Interviewer: The target is an SRPBCC domain-containing protein: MAVTVCPIALVNAPIDIVWQFLAGPAEYAAWTDAEFIRAEPSAAAVEGQKIFFRTRAVGRWWPVVMELGTVDAPRVLELRVLLPLGIVNSEHITVLPLSGRETRVSFN

The starting nanobody, numbered sequentially along its chain, is: QVQLVETGGGLVQPGGSLRLSCTASGFDYKSPVMTWYRQAPGKQRELVAVINIKSGRKNYTDSVRGRFTISRDNTKNMVYLQMNSLKPEDTAVYYCNVFADNSWGQGTQVTVSS

Here is the predicted structure of the unmutated complex.
């Protein structure tokens, strides 16, 4: 069993704002190097949502698909990122209010 | 990295208006989410406004909602904060920044006084 140290980000913003800018279809491009194409459904983050991106590498465009698992707004977002060559990355994101002005975001 | 310079601050009477500008040297390679923060003497820095320039989504802290407007001119690589109906409690140094970045510029002073 491997123990993974989870990255933590401290954001000087209230939890609802952090969630709004973290868990929206177009907002996912805000923290990736990928170009957003579409989300199915196009609404805010929901369980089972698929988000389609493309990224530029080695002189061409590559598809990237993000599939949402659990969405427990504004506290938990689980997802899988389907990368080229069958690579799949899973993330478990938790969001914890530290105060009315500060929020902790943890990954895995 | 992104270099951000805030301008447009000054002294204004209550009820007046100011427009702050943030000049960004290119986009952040990883995030198009831009913020305005402010810090009054003796207080913690607080979020004022946030915009995702790709989606157009905006949000504001409750104390400025309806009075302040964040916007971006993509052709000029500038982010603005239009501040209307200014109150003495809006007196602070205002900073623009990229979402979740901990590096701060000098800011621009806004003073609202009779």
């Amino acid at each position: 069993m491997a123990v993974t140290v989870c990255p933590i980000a401290l954001v000087n913003a209230p939890i609802d704002i952090v969630w709004q800018f973290l868990a929206g279809p177009a907002e996912y491009a805000a923290w990736t190097d990928a170009e957003f194409i579409r989300a199915e459904p196009s609404a805010a983050a929901v369980e089972g949502q698929k988000i389609f991106f493309r990224t530029r590498a080695v002189g061409r465009w590559w598809p990237v698909v993000m599939e949402l698992g659990t969405v427990d707004a504004p506290r938990v977002l689980e997802l899988r990122v389907l990368l080229p060559l069958g690579i799949v990355n899973s993330e478990h994101i938790t969001v914890l209010p530290l105060s009315g002005r500060e929020t902790r975001v943890s990954f895995n | 990295q992104v270099q951000l310079v805030e301008t447009g601050g000054g002294l204004v009477q209550p009820g007046g208006s100011l427009r702050l500008s943030c000049t960004a040297s290119g986009f952040d390679y990883k995030s198009p989410v831009m913020t305005w923060y402010r810090q009054a003497p003796g207080k913690q820095r607080e979020l004022v406004a946030v915009i995702n320039i790709k989606s157009g989504r905006k949000n504001y802290t409750d104390s400025v909602r309806g009075r302040f407007t964040i916007s971006r001119d993509n052709t000029k690589n500038m982010v603005y904060l239009q501040m209307n109906s200014l109150k003495p409690e809006d007196t602070a140094v205002y900073y623009c920044n990229v979402f979740a970045d901990n590096s701060w510029g000098q800011g621009t002073q806004v003073t609202v006084s009779s």

Designer: All structures and effects of sequence changes here come from computed predictions, not measurements.

Interviewer: Is the nanobody with Ser31Arg, Val33Ile and Arg57Met an upgrade over the starting design, our first reference?

Designer: No, it's a predicted sideways move. In CDR1, Ile33 keeps target Phe21 and adds Ala30, while position 31 still has no steady partner. In CDR2, Met57 lies against target Gln20, Phe21 and Glu27 as arginine does, but cannot make the salt bridge to Glu27.

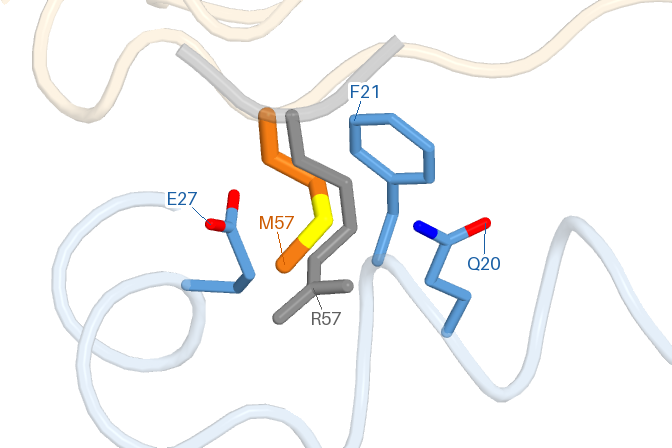
Arg57Met beside target Gln20, Phe21 and Glu27, with the old side chain gray, the new one orange and target residues blue. Throughout, dashed lines are the polar contacts of just the one model drawn; some don't hold up in repeat predictions, and the text doesn't count them.

Interviewer: Does the Tyr29Gln and Val33Ala variant hold onto the target as well as the reference?

Designer: No, its predicted hold is far weaker, with no reliable placement. In CDR1, Tyr29 has no steady contact to lose, but Val33 rests on target Phe21, and alanine may be too short to cover that ring.

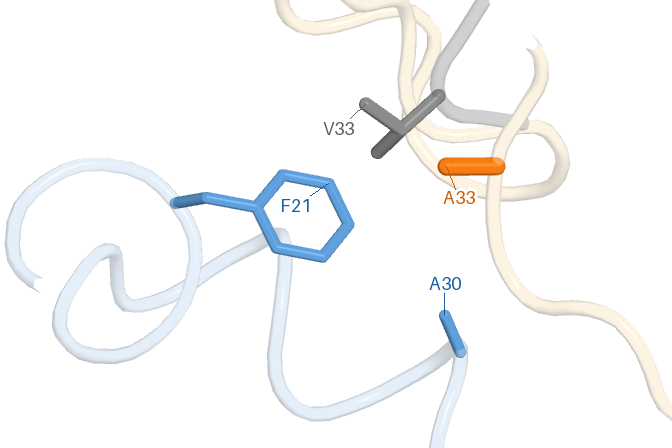
Val33Ala with target Phe21 and Ala30.

Interviewer: Would a variant with Tyr29Ser, Asn52Ser and Arg57Leu lose grip?

Designer: No, its modelled grip stays about the same. Leu57 keeps the packing but loses the salt bridge to target Glu27. Nearby in CDR2, Ser52 gains a hydrogen bond to that glutamate, which may compensate. Position 29 stays unengaged.

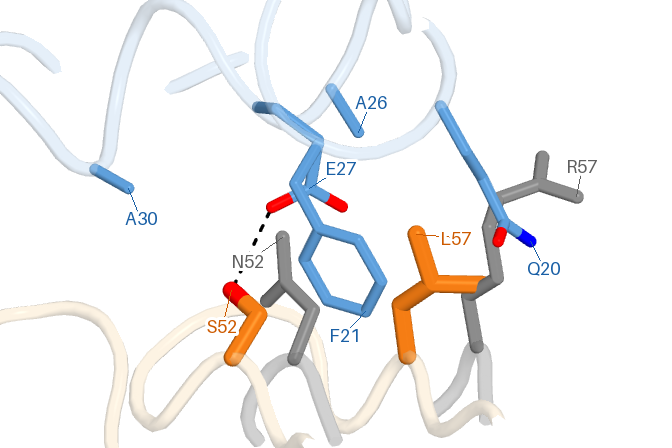
Arg57Leu and Asn52Ser with target Gln20, Phe21 and Glu27.

Interviewer: Are Lys54Val and Arg57Phe, both in CDR2, favourable or unfavourable for binding?

Designer: Strongly unfavourable in the prediction, which finds no convincing complex. Lys54 only grazes target Ala29, whereas Arg57 pairs with target Glu27. Removing two positive charges may hurt, or a rigid ring may fit poorly at 57.

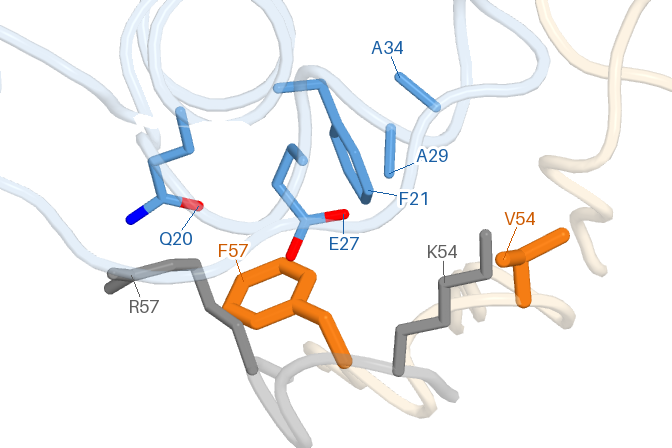
Arg57Phe and Lys54Val with target Phe21, Glu27 and Ala29.

Interviewer: Is Pro32Met with Lys58Tyr an upgrade?

Designer: No, predicted binding is about level. Met32 gives up proline's CDR1 contact with target Ala30, and CDR2 position 58 only brushes target Gln20 and Phe21 with either side chain.

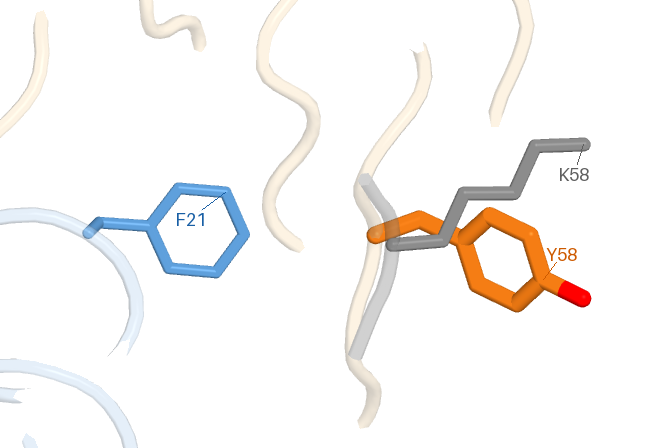
Lys58Tyr with target Phe21.

Interviewer: With Val33Phe, Val50Ile and Ile51Thr, does the nanobody hold on as well?

Designer: No, it is predicted to hold far less well, and its position becomes uncertain. Val33 and CDR2's Val50 both press on target Phe21, which Ile51 hardly reaches. Enlarging both valines may crowd the ring.

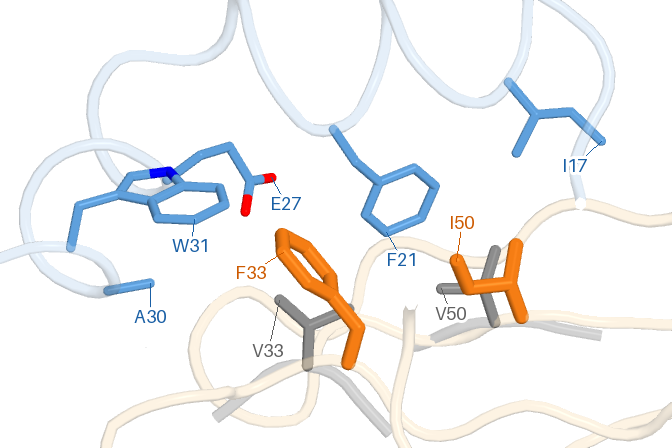
Val33Phe and Val50Ile with target Ile17, Phe21 and Trp31.

Interviewer: Would Val50Thr and Ser55Phe loosen its grip?

Designer: Yes, the expected grip loosens greatly, leaving no trustworthy binding mode. Threonine matches valine's shape but would put a hydroxyl beside the nonpolar target Phe21. Phenylalanine also adds bulk where CDR2's Ser55 skims target Ala26 and Glu27.

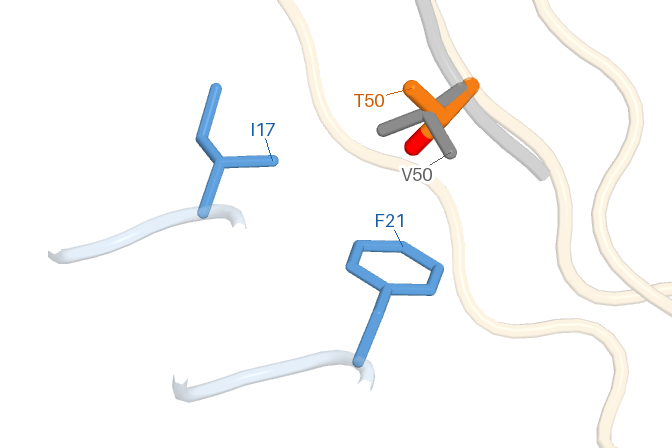
Val50Thr, overlaid on the reference pose, with target Ile17 and Phe21.

Interviewer: Are Lys30Ile and Pro32Lys, in CDR1, favourable or unfavourable?

Designer: Neither; they look neutral in the model. Lys30's faint contacts with target Ala30 and Asp33 disappear, as does Pro32's packing against that alanine, suggesting that these contribute little.

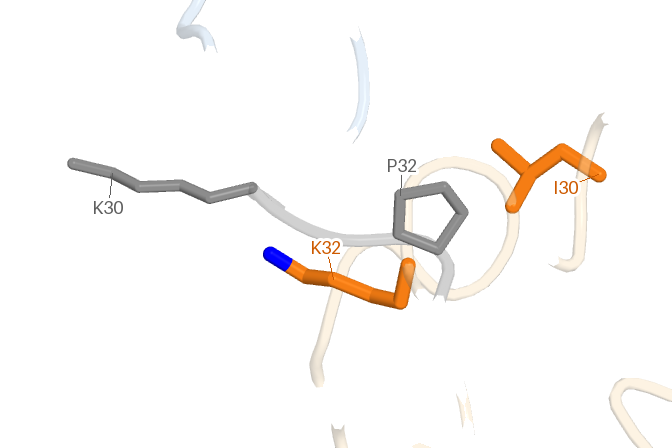
Lys30Ile and Pro32Lys, with the reference overlaid on the variant's pose.

Interviewer: Do Pro32Ala, Val50Ile and Phe99Ser make an upgrade?

Designer: No, a predicted downgrade, and the nanobody docks differently. In CDR3, Phe99's contact with target Val11 gives way to Ser99 touching target Ala9 and hydrogen-bonding to the Ile8 backbone. Ala32 leaves target Ala30, while Ile50 stays on target Phe21. Losing the aromatic surface may contribute.

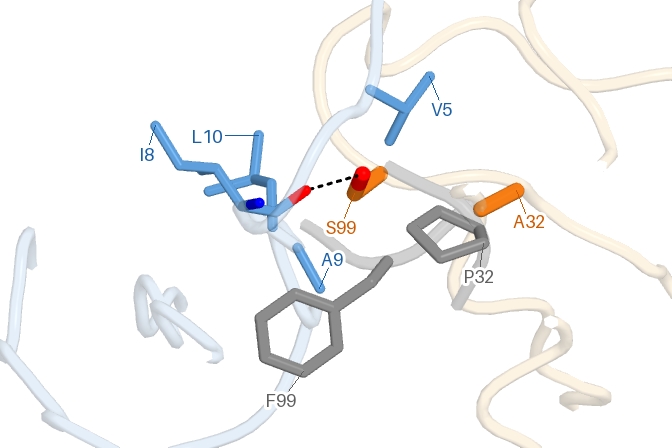
Phe99Ser and Pro32Ala with target Ile8 and Ala9, the reference overlaid on the variant's pose.

Interviewer: Does the Val33Ile and Ile53Thr variant hold on as well as before?

Designer: Yes, about as well by prediction, so the starting design remains the reference. Isoleucine's extra carbon again reaches target Ala30 alongside Phe21, without evident benefit. CDR2 position 53 has no steady partner either way.

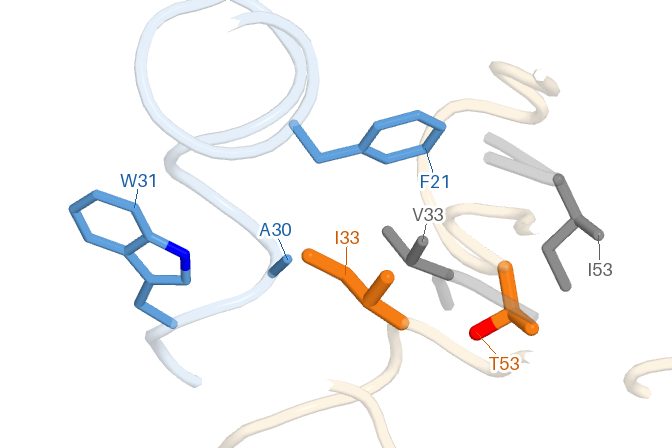
Val33Ile and Ile53Thr with target Phe21, Ala30 and Trp31.

Interviewer: If Ser31Phe and Val33Phe were made, would the nanobody lose grip?

Designer: Yes, its computed grip falls sharply, with no dependable docking. Ser31 has no lasting contact in the reference. Both Phe33 variants fare badly, suggesting too little room for another ring against target Phe21.

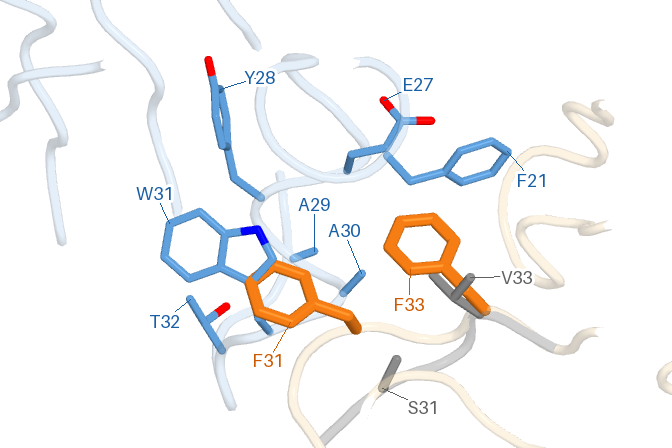
Ser31Phe and Val33Phe, overlaid on the reference pose, with target Phe21, Ala30 and Trp31.

Interviewer: Is Val33Ile with Ala100Leu favourable or unfavourable?

Designer: Favourable for predicted binding, and this becomes the reference. Ile33 adds target Ala30 as before. In CDR3, Leu100 exchanges alanine's contact with target Val11 for Ala9 and Phe107, plausibly filling more hydrophobic space, though it is not tested alone. The framework contacts rearrange too: Leu47 makes a backbone-to-backbone hydrogen bond with target Asn12, replacing the bond from nanobody Tyr37. Nanobody Arg45 also meets that asparagine, and Gln44 bonds to target Glu102.

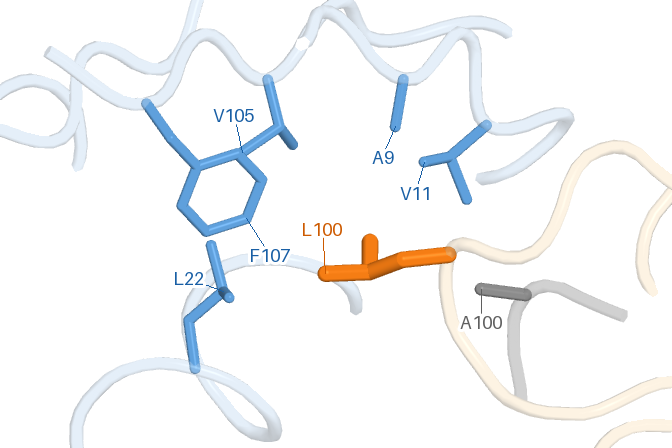
Ala100Leu with target Ala9, Val11 and Phe107.

Interviewer: Is Ile33Leu with Arg57Leu an upgrade over this reference?

Designer: No, it's a modelled downgrade. Leu33 keeps target Phe21 but trades Ala30 for Trp31, and Leu57 loses the salt bridge to target Glu27. The nanobody shifts and gives up its new framework contacts. Since Leu57 is tolerated in an earlier variant, the lost charge may not be the whole explanation.

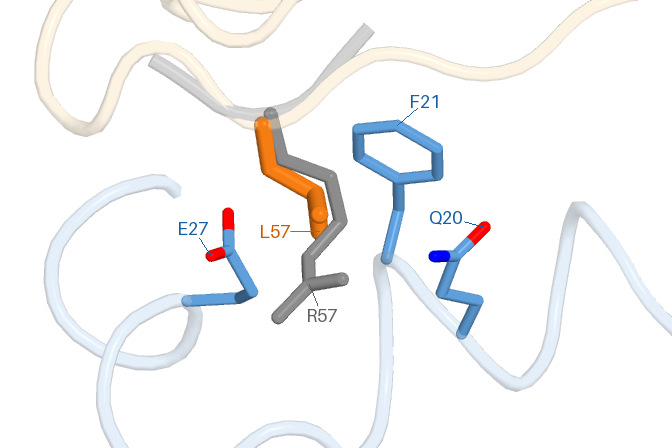
Arg57Leu with target Gln20, Phe21 and Glu27.

Interviewer: Does the Pro32Ala and Val50Thr variant hold on as well?

Designer: No, its expected hold is much poorer, and no clear complex emerges. Pro32 rests on target Ala30, but other variants tolerate its replacement. Both Thr50 variants fare badly, hinting that target Phe21 needs a nonpolar neighbour here.

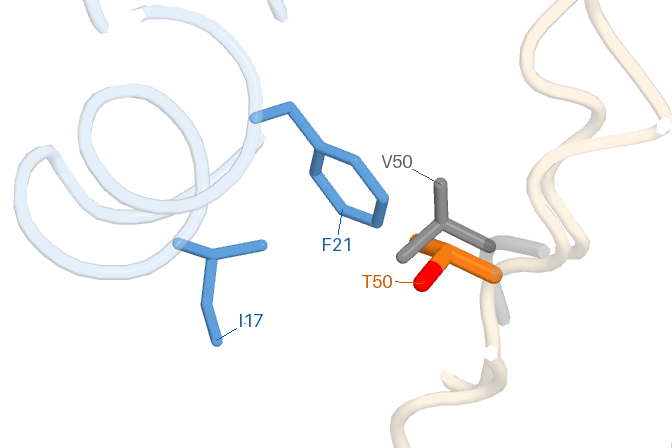
Val50Thr with target Ile17 and Phe21.

Interviewer: Would Tyr29Phe, Ser31Leu and Arg57Tyr cost it grip?

Designer: Yes, a great deal in the prediction. Position 29 stays unengaged and Leu31 gains packing against target Ala30 and Trp31, but Tyr57 cannot form the salt bridge to target Glu27. The new framework contacts with target Asn12 and Glu102 also vanish. The added hydrophobic contact apparently does not offset these losses.

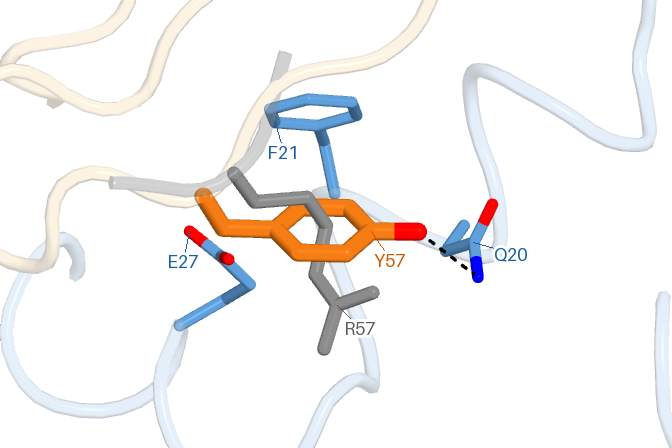
Arg57Tyr with target Gln20, Phe21 and Glu27.

Interviewer: Are Asn59Ile and Asn102Phe favourable or unfavourable?

Designer: Very unfavourable as computed, with no credible placement. CDR2's Asn59 lies against target Ile17 and Phe21 and hydrogen-bonds to Gln20, which an isoleucine side chain cannot do. CDR3's Asn102 only skirts target Ile8, Ala9 and Leu10, where a ring might not fit. Either change could be responsible.

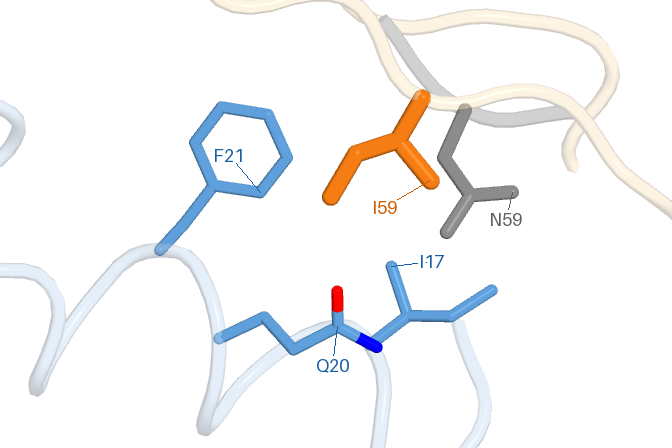
Asn59Ile with target Ile17, Gln20 and Phe21.

Interviewer: Is Ser31Arg with Pro32Gly an upgrade?

Designer: Yes, it's a predicted upgrade, and both changes join the reference. Their own contacts don't explain it, as each only grazes target Ala30. Elsewhere, Asn52 bonds to the target's Ala26 backbone, Arg57 settles against target Glu27, and Leu100 reaches target Val105. Replacing rigid proline with flexible glycine may let the loops adjust.

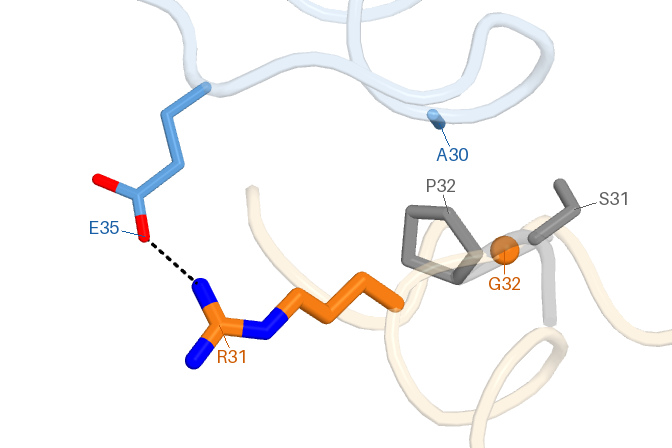
Ser31Arg and Pro32Gly with target Ala30 and Glu35, the previous design overlaid on the variant's pose.

Interviewer: With Ile51Pro and Leu100Phe, does it hold on as well as before?

Designer: No, the modelled hold is far weaker. Phe100 keeps target Val105 but leaves Ala9 and Phe107 for Val11, Val18 and Leu22. The framework loses Leu47's bond to target Asn12 and Glu46's salt bridge to target Arg101. The larger ring may displace the framework, or Pro51, still barely reaching target Phe21, may distort its strand.

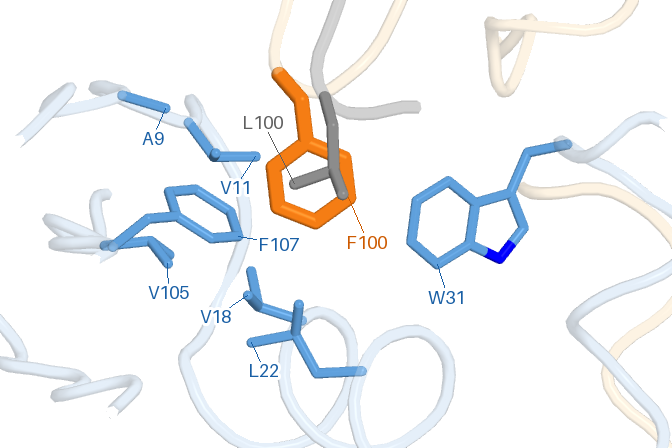
Leu100Phe with target Ala9, Val11, Val18, Leu22, Val105 and Phe107.

Interviewer: Would a variant with Asp28Thr, Lys30Gly and Ser55Thr lose grip?

Designer: No, its predicted grip tightens, and all three changes are kept. In CDR1, previously unengaged positions 28 and 30 now lightly touch target Asp33, so removing the nanobody's aspartate may ease charge repulsion. Thr55 skims target Ala26 and Glu27 as serine does. Ile33 gains target Trp31 and Phe99 gains target Leu22, although the bond to target Ala26 and the contact with Val105 go. No single change can take the credit.

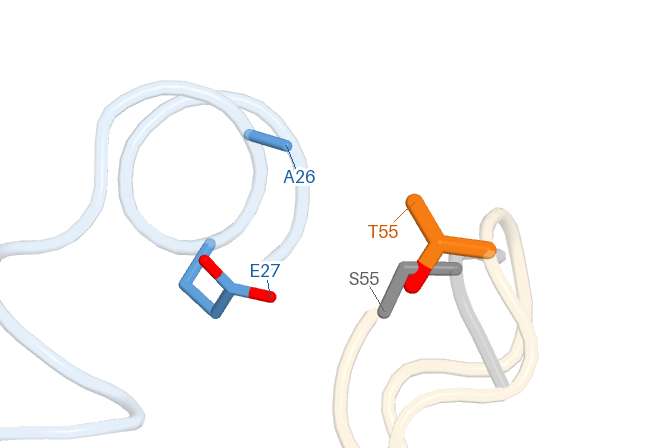
Ser55Thr with target Ala26 and Glu27.

Interviewer: Which design is best overall?

Designer: This last one, predicted to bind far better than the start, with a confidently modelled interface. It carries Asp28Thr, Lys30Gly, Ser31Arg, Pro32Gly, Val33Ile, Ser55Thr and Ala100Leu: QVQLVETGGGLVQPGGSLRLSCTASGFTYGRGIMTWYRQAPGKQRELVAVINIKTGRKNYTDSVRGRFTISRDNTKNMVYLQMNSLKPEDTAVYYCNVFLDNSWGQGTQVTVSS

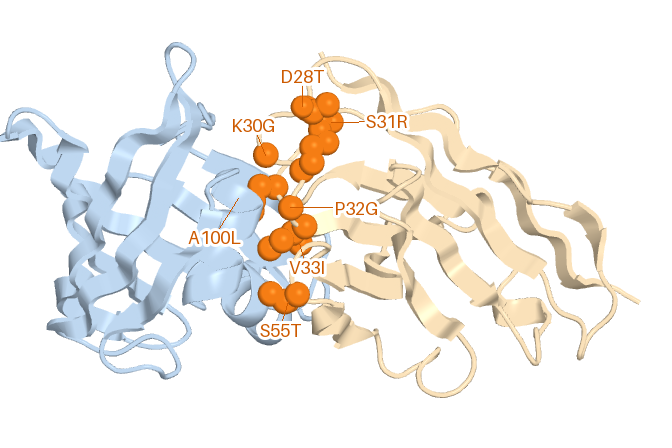
The whole final complex, target pale blue and nanobody pale orange, with side chains that differ from the start as orange spheres.

Interviewer: What does this target want from a binder?

Designer: The predictions favour closely fitted hydrophobic cover for its helical residues, especially Phe21. Nanobody Ile33, Val50 and Phe99 surround that ring, while Leu100 meets target Ala9 and Trp31. A flexible CDR1 also seems to suit, with Gly32 bonding backbone to backbone with target Ala30.

Around that core they favour polar partners: nanobody Asn59 for target Gln20, and nanobody Asn52 and Arg57 for target Glu27, although methionine and leucine at 57 are tolerated in early variants. The framework takes part too, with Gln44, Glu46 and the Leu47 backbone engaging target Glu102, Arg101 and Asn12 respectively.

Because the changes come in groups, what to avoid is an inference. The predictions disfavour variants with alanine, leucine or phenylalanine at 33, threonine or isoleucine at 50, proline at 51, isoleucine at 59, serine at 99, or an aromatic ring at 57 or 100.